Substitutions in a minibinder directed at a bacterial universal stress protein

The site on this bacterial universal stress protein posed a problem of mixed chemistry. A long loop presented methionine, valine and proline side chains among acidic residues and backbone polar groups, with a helix and a short stretch of strand alongside. A binder had to cover the nonpolar surface while accommodating the charges and hydrogen-bonding groups scattered through it.

Target sequence: MYSKILVPLDGSTRAETILPHALSLATKYQAKLLLLQVVEPVVAMVTPYDMVPYVDNEAAERQLQEARSYLASKEGEVRGQGINVKTIVESGPVVTAILDVAEREKADLIAMASHGRTGLSRVFYGSVAAGILHKADRPLLLIRASD

The starting binder, 94 residues long, met the site with three helices and adjoining loops.

Starting sequence: GKSPREILDIVRDFFRDVLALYLSPEQQREEEARFETFAESLLRFGLVSVVVEGNELSPEGSALSEWLRWLERRYGDDPRFRRLWRRLLRRLAQ

Modelled complex:
Amino acid sequence: MYSKILVPLDGSTRAETILPHALSLATKYQAKLLLLQVVEPVVAMVTPYDMVPYVDNEAAERQLQEARSYLASKEGEVRGQGINVKTIVESGPVVTAILDVAEREKADLIAMASHGRTGLSRVFYGSVAAGILHKADRPLLLIRASD
Amino acid sequence: GKSPREILDIVRDFFRDVLALYLSPEQQREEEARFETFAESLLRFGLVSVVVEGNELSPEGSALSEWLRWLERRYGDDPRFRRLWRRLLRRLAQ
């Protein structure tokens, strides 16, 4: 059924709630997991009179290194369970990067968590999950993670 | 579709024309230099993408599209800016 499962993560415990589900599927189908984190650097206007924004390149590089370290830890956990795994760090717009990686790596399932909002009378899908739902051309496993 | 460098060339031309509407030549040079520093960072981190839907930039996109939409909000009531904006969208959509 599935041979390569793309698992977007962001370092949060809410996003990690997909992992038991992804591990179960990978065990059942002897599938490879692709653990992905996308870093989107912060862009800001310095003053209201500036016409051009600023990117803190050093902070962006730290974010990339932190993502690599985070995914290396998760890779070790997944390999410890006997599951074939690869880690991928990308920078860029999150939805685009997830879809491009899924196509490039030939993932046949995207598995991810969507965050709920605590203290509100309704449940949102996160903007990433909504964008993936709108544009995905392959199976999507989406779980709702709430606080 | 367009490479990141092609997109940045189109945007650079647009921004240069926008600066000429509002700034002195000295101020224009300063903002053009800031644009080049910003463009280098956008290339470095994969933040050069725009999506044109009809006559608008889609809210989907990168930091580049967020900045362009910020310019539109700030200057978009000026018919001179609006003409440049329509030309930008045509070039990006081609």
């Amino acid at each position: 059924m599935y041979s390569k499962i793309l698992v977007p993560l962001d370092g949060s415990t809410r996003a990690e709630t997909i992992l038991p589900h992804a591990l179960s599927l990978a065990t059942k189908y002897q599938a490879k997991l692709l653990l992905l984190q996308v870093v989107e650097p912060v862009v800001a206007m310095v003053t209201p009179y500036d016409m051009v924004p600023y990117v803190d390149n050093e902070a962006a590089e730290r974010q990339l290194q932190e993502a690599r370290s985070y995914l290396a830890s998760k890779e070790g956990e997944v390999r410890g369970q006997g599951i074939n795994v690869k880690t991928i760090v990308e920078s860029g717009p999150v939805v685009t990067a997830i879809l491009d990686v899924a196509e490039r790596e030939k993932a046949d399932l995207i598995a991810m968590a969507s965050h709920g909002r605590t203290g509100l009378s309704r449940v949102f899908y996160g903007s990433v999950a909504a964008g993936i739902l709108h544009k995905a051309d392959r199976p999507l496993l989406l779980i709702r993670a709430s606080d | 579709g367009k490479s990141p460098r092609e997109i940045l060339d189109i945007v650079r031309d647009f921004f240069r024309d926008v600066l000429a509407l509002y700034l002195s030549p000295e101020q224009q040079r300063e903002e053009e230099a800031r644009f080049e520093t910003f463009a280098e960072s956008l290339l470095r981190f994969g933040l050069v993408s725009v999506v044109v839907e009809g006559n608008e930039l889609s809210p989907e996109g990168s930091a580049l599209s967020e900045w362009l939409r910020w310019l539109e909000r700030r200057y978009g009531d000026d018919p001179r800016f609006r003409r440049l904006w329509r030309r930008l969208l045509r070039r990006l959509a081609q």

All structures and outcomes described here were model predictions, and none was measured experimentally. Each mutant was made from, and compared with, the incumbent, the leading design at that point. Substitutions always refer to the binder.

Mutant 1. F45Y, W67Y and R74L were introduced together. Binder F45, in helix 2, lay against target P41, V55, N57, A60, E61 and L64 and made a backbone hydrogen bond to target S91. In helix 3, W67 touched target P53 and hydrogen-bonded to the backbone of target M51, while R74 bonded to that of target P48. The combination was predicted to impair binding severely, and the starting design remained the incumbent. No reliable complex emerged, so the damage could not be traced to any one substitution.

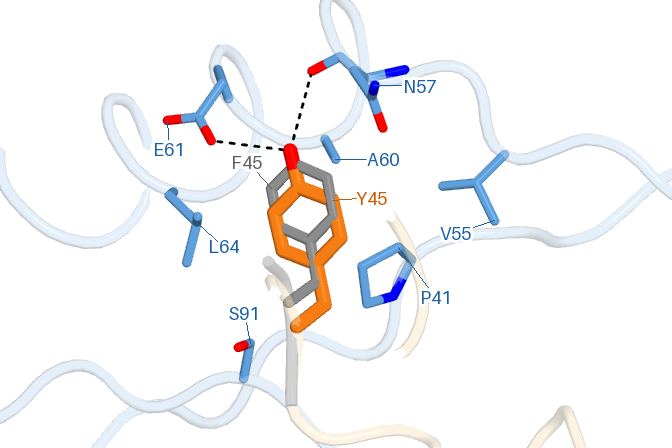
F45Y among target P41, V55, N57, A60, E61, L64 and S91, with the old side chain in gray, the new one in orange and target residues in blue. Each close-up shows one of several predicted models, with close polar atoms joined by dashes; the text counts only contacts that most of the models share.

Mutant 2. F38N, L47M and E60A altered three separate contacts. Binder F38, in helix 2, covered target V52, P53 and V55; the loop residue L47 rested on target P41 and G92; and E60, in another loop, formed a salt bridge with target K135. Of the two designs, the incumbent was by far the better predicted binder. The mutant could not be placed with confidence. A small polar amide seemed a poor cover for two valines and a proline, although either accompanying change could also have been responsible.

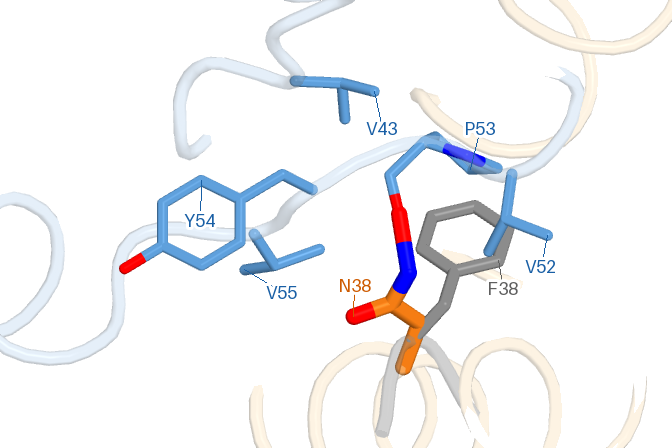
F38N beside target V43, V52, P53, Y54 and V55.

Mutant 3. W67L alone replaced the indole that touched target P53 and hydrogen-bonded to the backbone of target M51. The binder's predicted engagement with the target was greatly impaired, and the substitution was not kept. Leucine contacted target M51 and P53, but its side chain had no hydrogen-bond donor. Binder L23 also lost touch with target M51, and binder R44 stopped leaning on target E61. In these surroundings, the smaller side chain apparently left the target loop too poorly held.

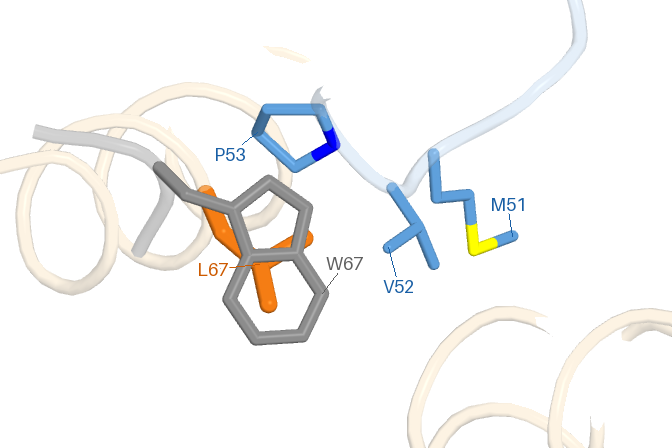
W67L with target M51, V52 and P53.

Mutant 4. E31K, F45Q and W70F were combined. Binder E31, in helix 2, only grazed target M51 and V52; F45 occupied the patch between target P41 and L64; and W70, in helix 3, lay across target M45 and M51. These changes hurt predicted binding badly and were discarded. The model found no dependable arrangement for the pair. Removing one aromatic ring and shrinking another plausibly cost too much nonpolar contact, but the individual effects were unresolved.

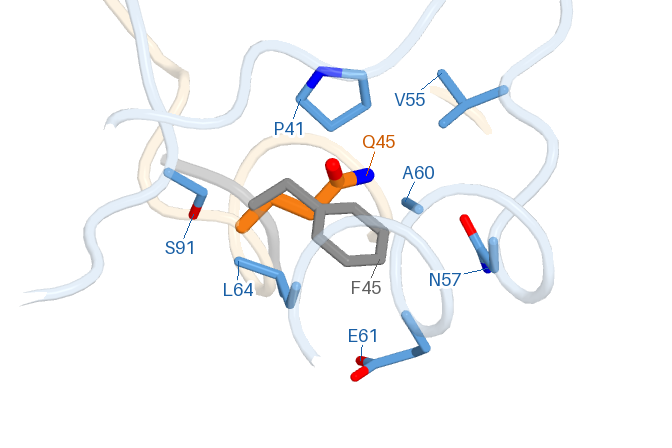
F45Q, laid onto the incumbent's pose, with target P41, V55, N57, A60, E61, L64 and S91.

Mutant 5. R44D reversed the charge of a helix 2 residue that lay along target E61 and formed a salt bridge with it. The substitution was notable for weakening predicted binding, and the incumbent stood. Aspartate made no persistent contact with the target. A carboxylate placed near target E61 was probably unfavorable, though this mutant could not separate repulsion from loss of the salt bridge.

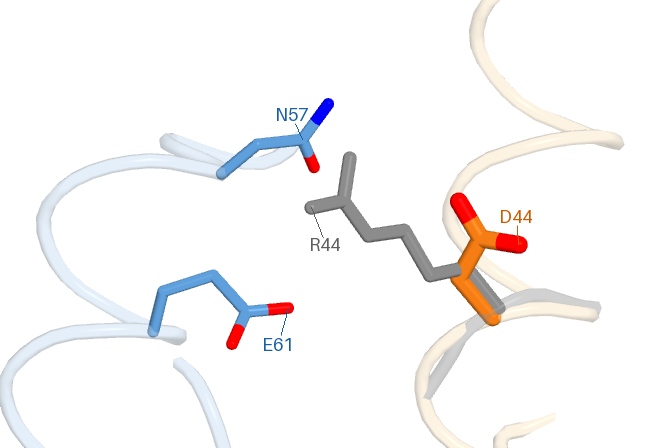
R44D near target N57 and E61.

Mutant 6. R74L, now on its own, removed the arginine that hydrogen-bonded to the backbone of target P48. Between incumbent and mutant, neither was clearly the better predicted binder, so the incumbent was retained. Leucine had no lasting target contact, while binder F45 gained a backbone-to-backbone hydrogen bond with target G92. The arginine's bond thus appeared dispensable, which pointed to F45Y, W67Y or their combination as the likelier source of trouble in mutant 1.

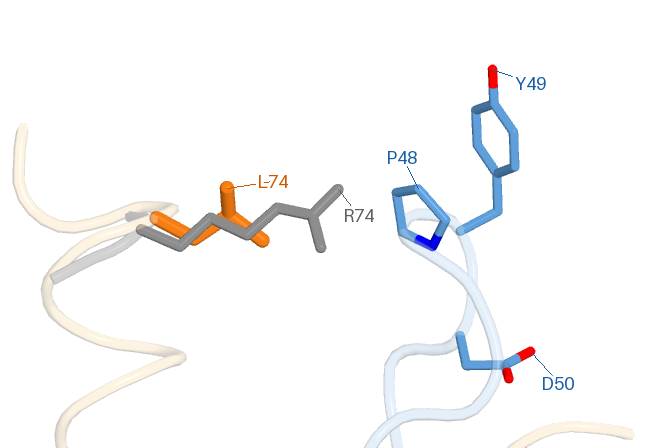
R74L near target P48, Y49 and D50.

Mutant 7. G46N added a side chain in the loop after helix 2, where glycine had only brushed target S91, G92 and P93. With this substitution, predicted engagement was enhanced, and the mutant became the incumbent. The asparagine hydrogen-bonded to the backbone of target S91, and binder F45 gained the backbone bond to target G92. That second bond had also appeared in mutant 6 without net benefit, so the new amide, pairing with an accessible piece of target backbone, was the more likely explanation.

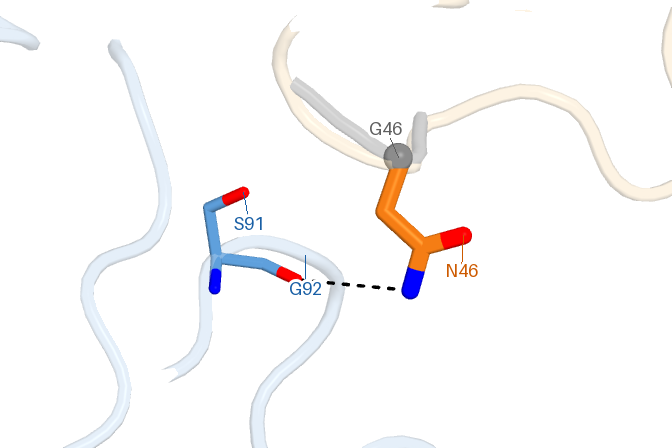
G46N beside target S91 and G92.

Mutant 8. L47I exchanged the loop leucine lying on target P41 and G92 for its isomer. The change hurt predicted binding and was not carried forward. Isoleucine reached the same two target residues, but the hydrogen bonds from binder F45 to target G92 and from binder N46 to target S91 disappeared, as did the close packing of binder R44 with target E61. Branching next to the backbone may have shifted the loop enough to misalign its neighbors.

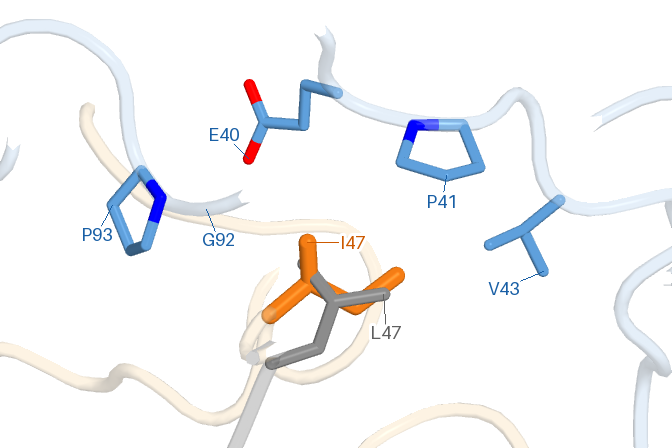
L47I with target E40, P41, V43, G92 and P93.

Mutant 9. E31D, R44L and L71M were made together. In the incumbent, binder E31 sat near the like charge of target D50, R44 paired with target E61, and L71, in helix 3, had marginal contact with target M51. The set was informative in leaving predicted binding about where it was, and the incumbent stayed. Binder D31 skimmed target M51 and V52, L44 skimmed target N57, E61 and S91, and M71 made no stable contact. Unless the other changes compensated, the salt bridge was expendable, suggesting that R44D had suffered mainly from its negative charge.

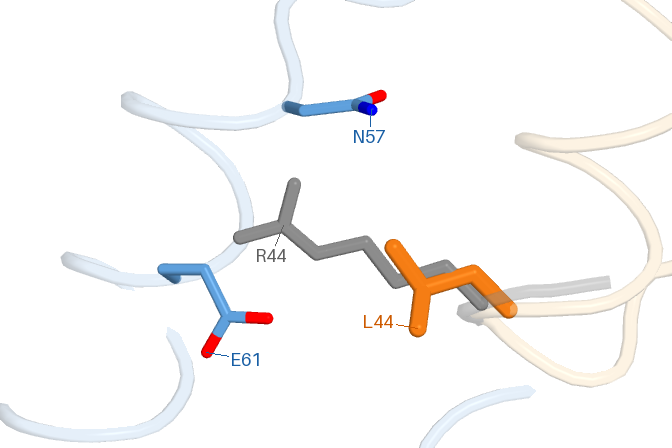
R44L near target N57 and E61.

Mutant 10. R34Y, L47F and R74W installed three aromatic side chains. Binder R34, in helix 2, formed a salt bridge with target D50 and touched target V52; L47 sat on target P41 and G92; and R74 by now only just reached target P48. The incumbent was much the stronger predicted binder of the two and was kept. No trustworthy binding geometry was obtained for the mutant. Losing the partner for target D50 and crowding the loop at position 47 were both possible causes.

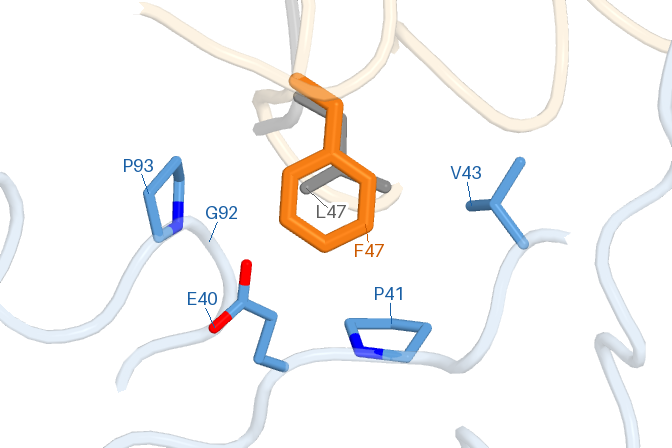
L47F, laid onto the incumbent's pose, with target E40, P41, V43, G92 and P93.

Mutant 11. F45K alone replaced the ring that contacted target P41, V55, N57, A60, E61, L64 and S91, at a position whose backbone bonded to target S91 and G92. Predicted engagement was drastically impaired, and the lysine was rejected. The mutant had no well-defined placement on the target. Although target E61 offered an opposite charge, the patch probably required a broad, largely nonpolar face, which a flexible charged chain could not supply.

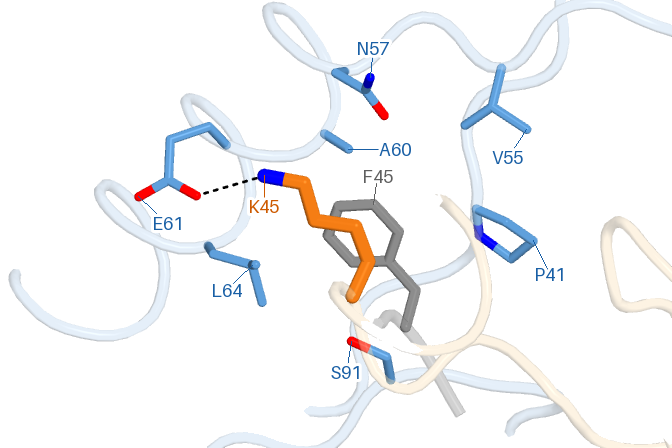
F45K among target P41, V55, N57, A60, E61, L64 and S91.

Mutant 12. E31Q, F45W and L71Q were combined. Binder E31 was close to the acidic target D50, F45 filled the patch just described, and L71 made glancing contact with target M51. The changes helped predicted binding, and all three passed into the new incumbent. Binder Q31 settled against target M51, with no charge to repel target D50. W45 lay on target P41, A60 and E61, kept both backbone bonds and added a hydrogen bond to target N57. Q71 had no consistent contact, and binder R44 no longer nestled against target E61. Charge relief and an aromatic ring bearing a donor were both reasonable explanations, but neither was isolated.

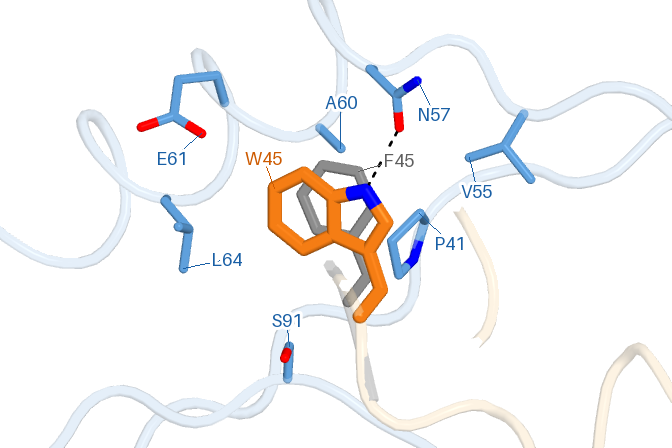
F45W among target P41, V55, N57, A60, E61, L64 and S91.

Mutant 13. W67L was made in the new incumbent, where the tryptophan still touched target P53 and bonded to the backbone of target M51. The substitution was of interest for impairing predicted binding, though less than in mutant 3, and it was not retained. Leucine contacted target V52 and P53 without the hydrogen bond, while binder F38 lost contact with target V43 and binder L47 with target P93. With nothing to make up for the indole, the surrounding interface seemed again to loosen.

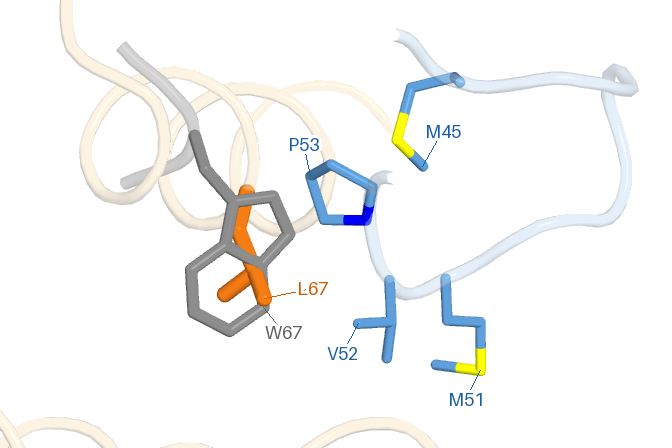
W67L with target M45, M51, V52 and P53.

Mutant 14. E66I, W67L and Y75W all fell in helix 3. Binder E66 had no regular target contact, W67 engaged target M51 and P53, and Y75 rested on target M51. Of the two designs, the better predicted binder was the mutant, which became the incumbent. Binder I66 lay against target V43, M45 and P53, L67 touched target V52 and P53, and W75 scarcely reached target M51. Binder Q71 now hydrogen-bonded to the backbone of target M51, and W45 gained contact with target S91. Since W67L alone had been unfavorable, the gain depended on one or both companions. Plausibly, isoleucine supplied new nonpolar cover while Q71 took over the indole's hydrogen bond, though no mutant tested this separately.

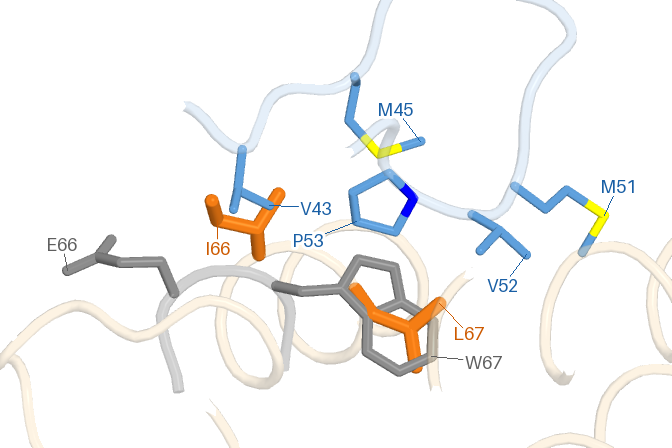
W67L and E66I with target V43, M45, M51, V52 and P53.

Mutant 15. F15A truncated a helix 1 side chain that lay against target M51 and V52. Predicted engagement was sharply impaired, and phenylalanine was kept. Alanine made no sustained target contact. Binder W75 gained contact with target M51, but three interactions vanished: binder L67 with target V52, the Q71 bond to target M51, and the salt bridge from binder E60 to target K135. The spread of these losses suggested that the ring helped to seat the whole binder on the loop.

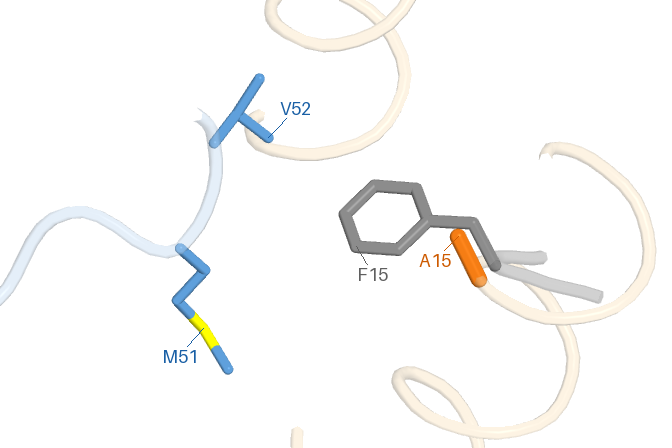
F15A beside target M51 and V52.

Mutant 16. L23V, F35H and A63M were introduced together. Binder L23, in a loop, touched target M51; F35, in helix 2, lay at the fringe of target V52; and A63, in helix 3, sat against target V43. The changes greatly hurt predicted binding and were dropped. No credible complex was modelled. Methionine may have been too large for the space beside target V43, but the shorter valine or the more polar histidine could equally have contributed.

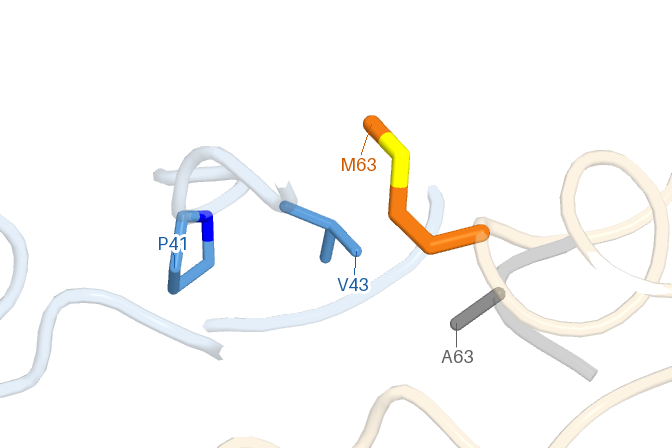
A63M beside target P41 and V43.

Mutant 17. L23R, S41L and L42F were combined. Binder L23 contacted target M51; in helix 2, S41 touched target V55 and hydrogen-bonded to target N57, while L42 only brushed target V55. The set was noteworthy for a large fall in predicted binding, and the incumbent remained. Its position on the target was left uncertain. A charge beside the methionine, loss of the serine hydroxyl and added bulk near target V55 were all candidate causes that could not be distinguished.

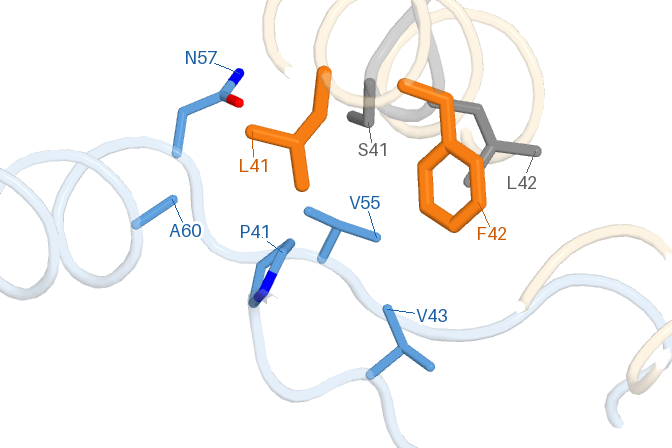
S41L and L42F with target P41, V43, V55, N57 and A60.

The best design overall was mutant 14, carrying E31Q, F45W, G46N, E66I, W67L, L71Q and Y75W. It was predicted to bind far better than the starting design, with a confidently modelled interface.

Final sequence: GKSPREILDIVRDFFRDVLALYLSPEQQREQEARFETFAESLLRWNLVSVVVEGNELSPEGSALSILLRWQERRWGDDPRFRRLWRRLLRRLAQ

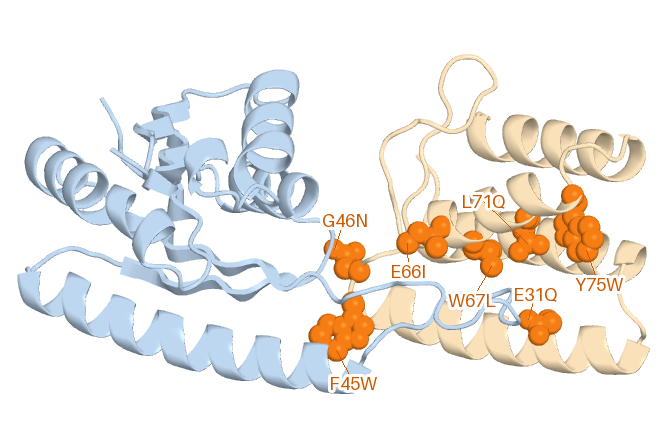
The final complex, with the target in pale blue, the binder in pale orange and side chains differing from the start as orange spheres.

The predictions favored a binder that enclosed the target's nonpolar loop. Binder F15, L19, L23, Q31 and W70 surrounded target M51, while F38, I66 and L67 covered target P53 and its neighbors, and the small A63 met target V43. A large nonpolar side chain was strongly preferred at position 15. Leucine at 67 was favored only alongside I66 and W75, with Q71 bonding to the target backbone; in the other settings tried, tryptophan was preferred.

At the second patch, between target P41 and the helix bearing N57 and E61, the predictions favored phenylalanine or tryptophan at binder position 45, followed by asparagine at 46 to meet the backbone of target S91, and leucine at 47. The final design also retained binder S41 against target N57 and paired binder R34, R44 and E60 with target D50, E61 and K135, although only position 44 among these was varied alone. The clearest changes to avoid were alanine at 15, aspartate at 44, lysine at 45, isoleucine at 47 and uncompensated replacement of W67 by leucine.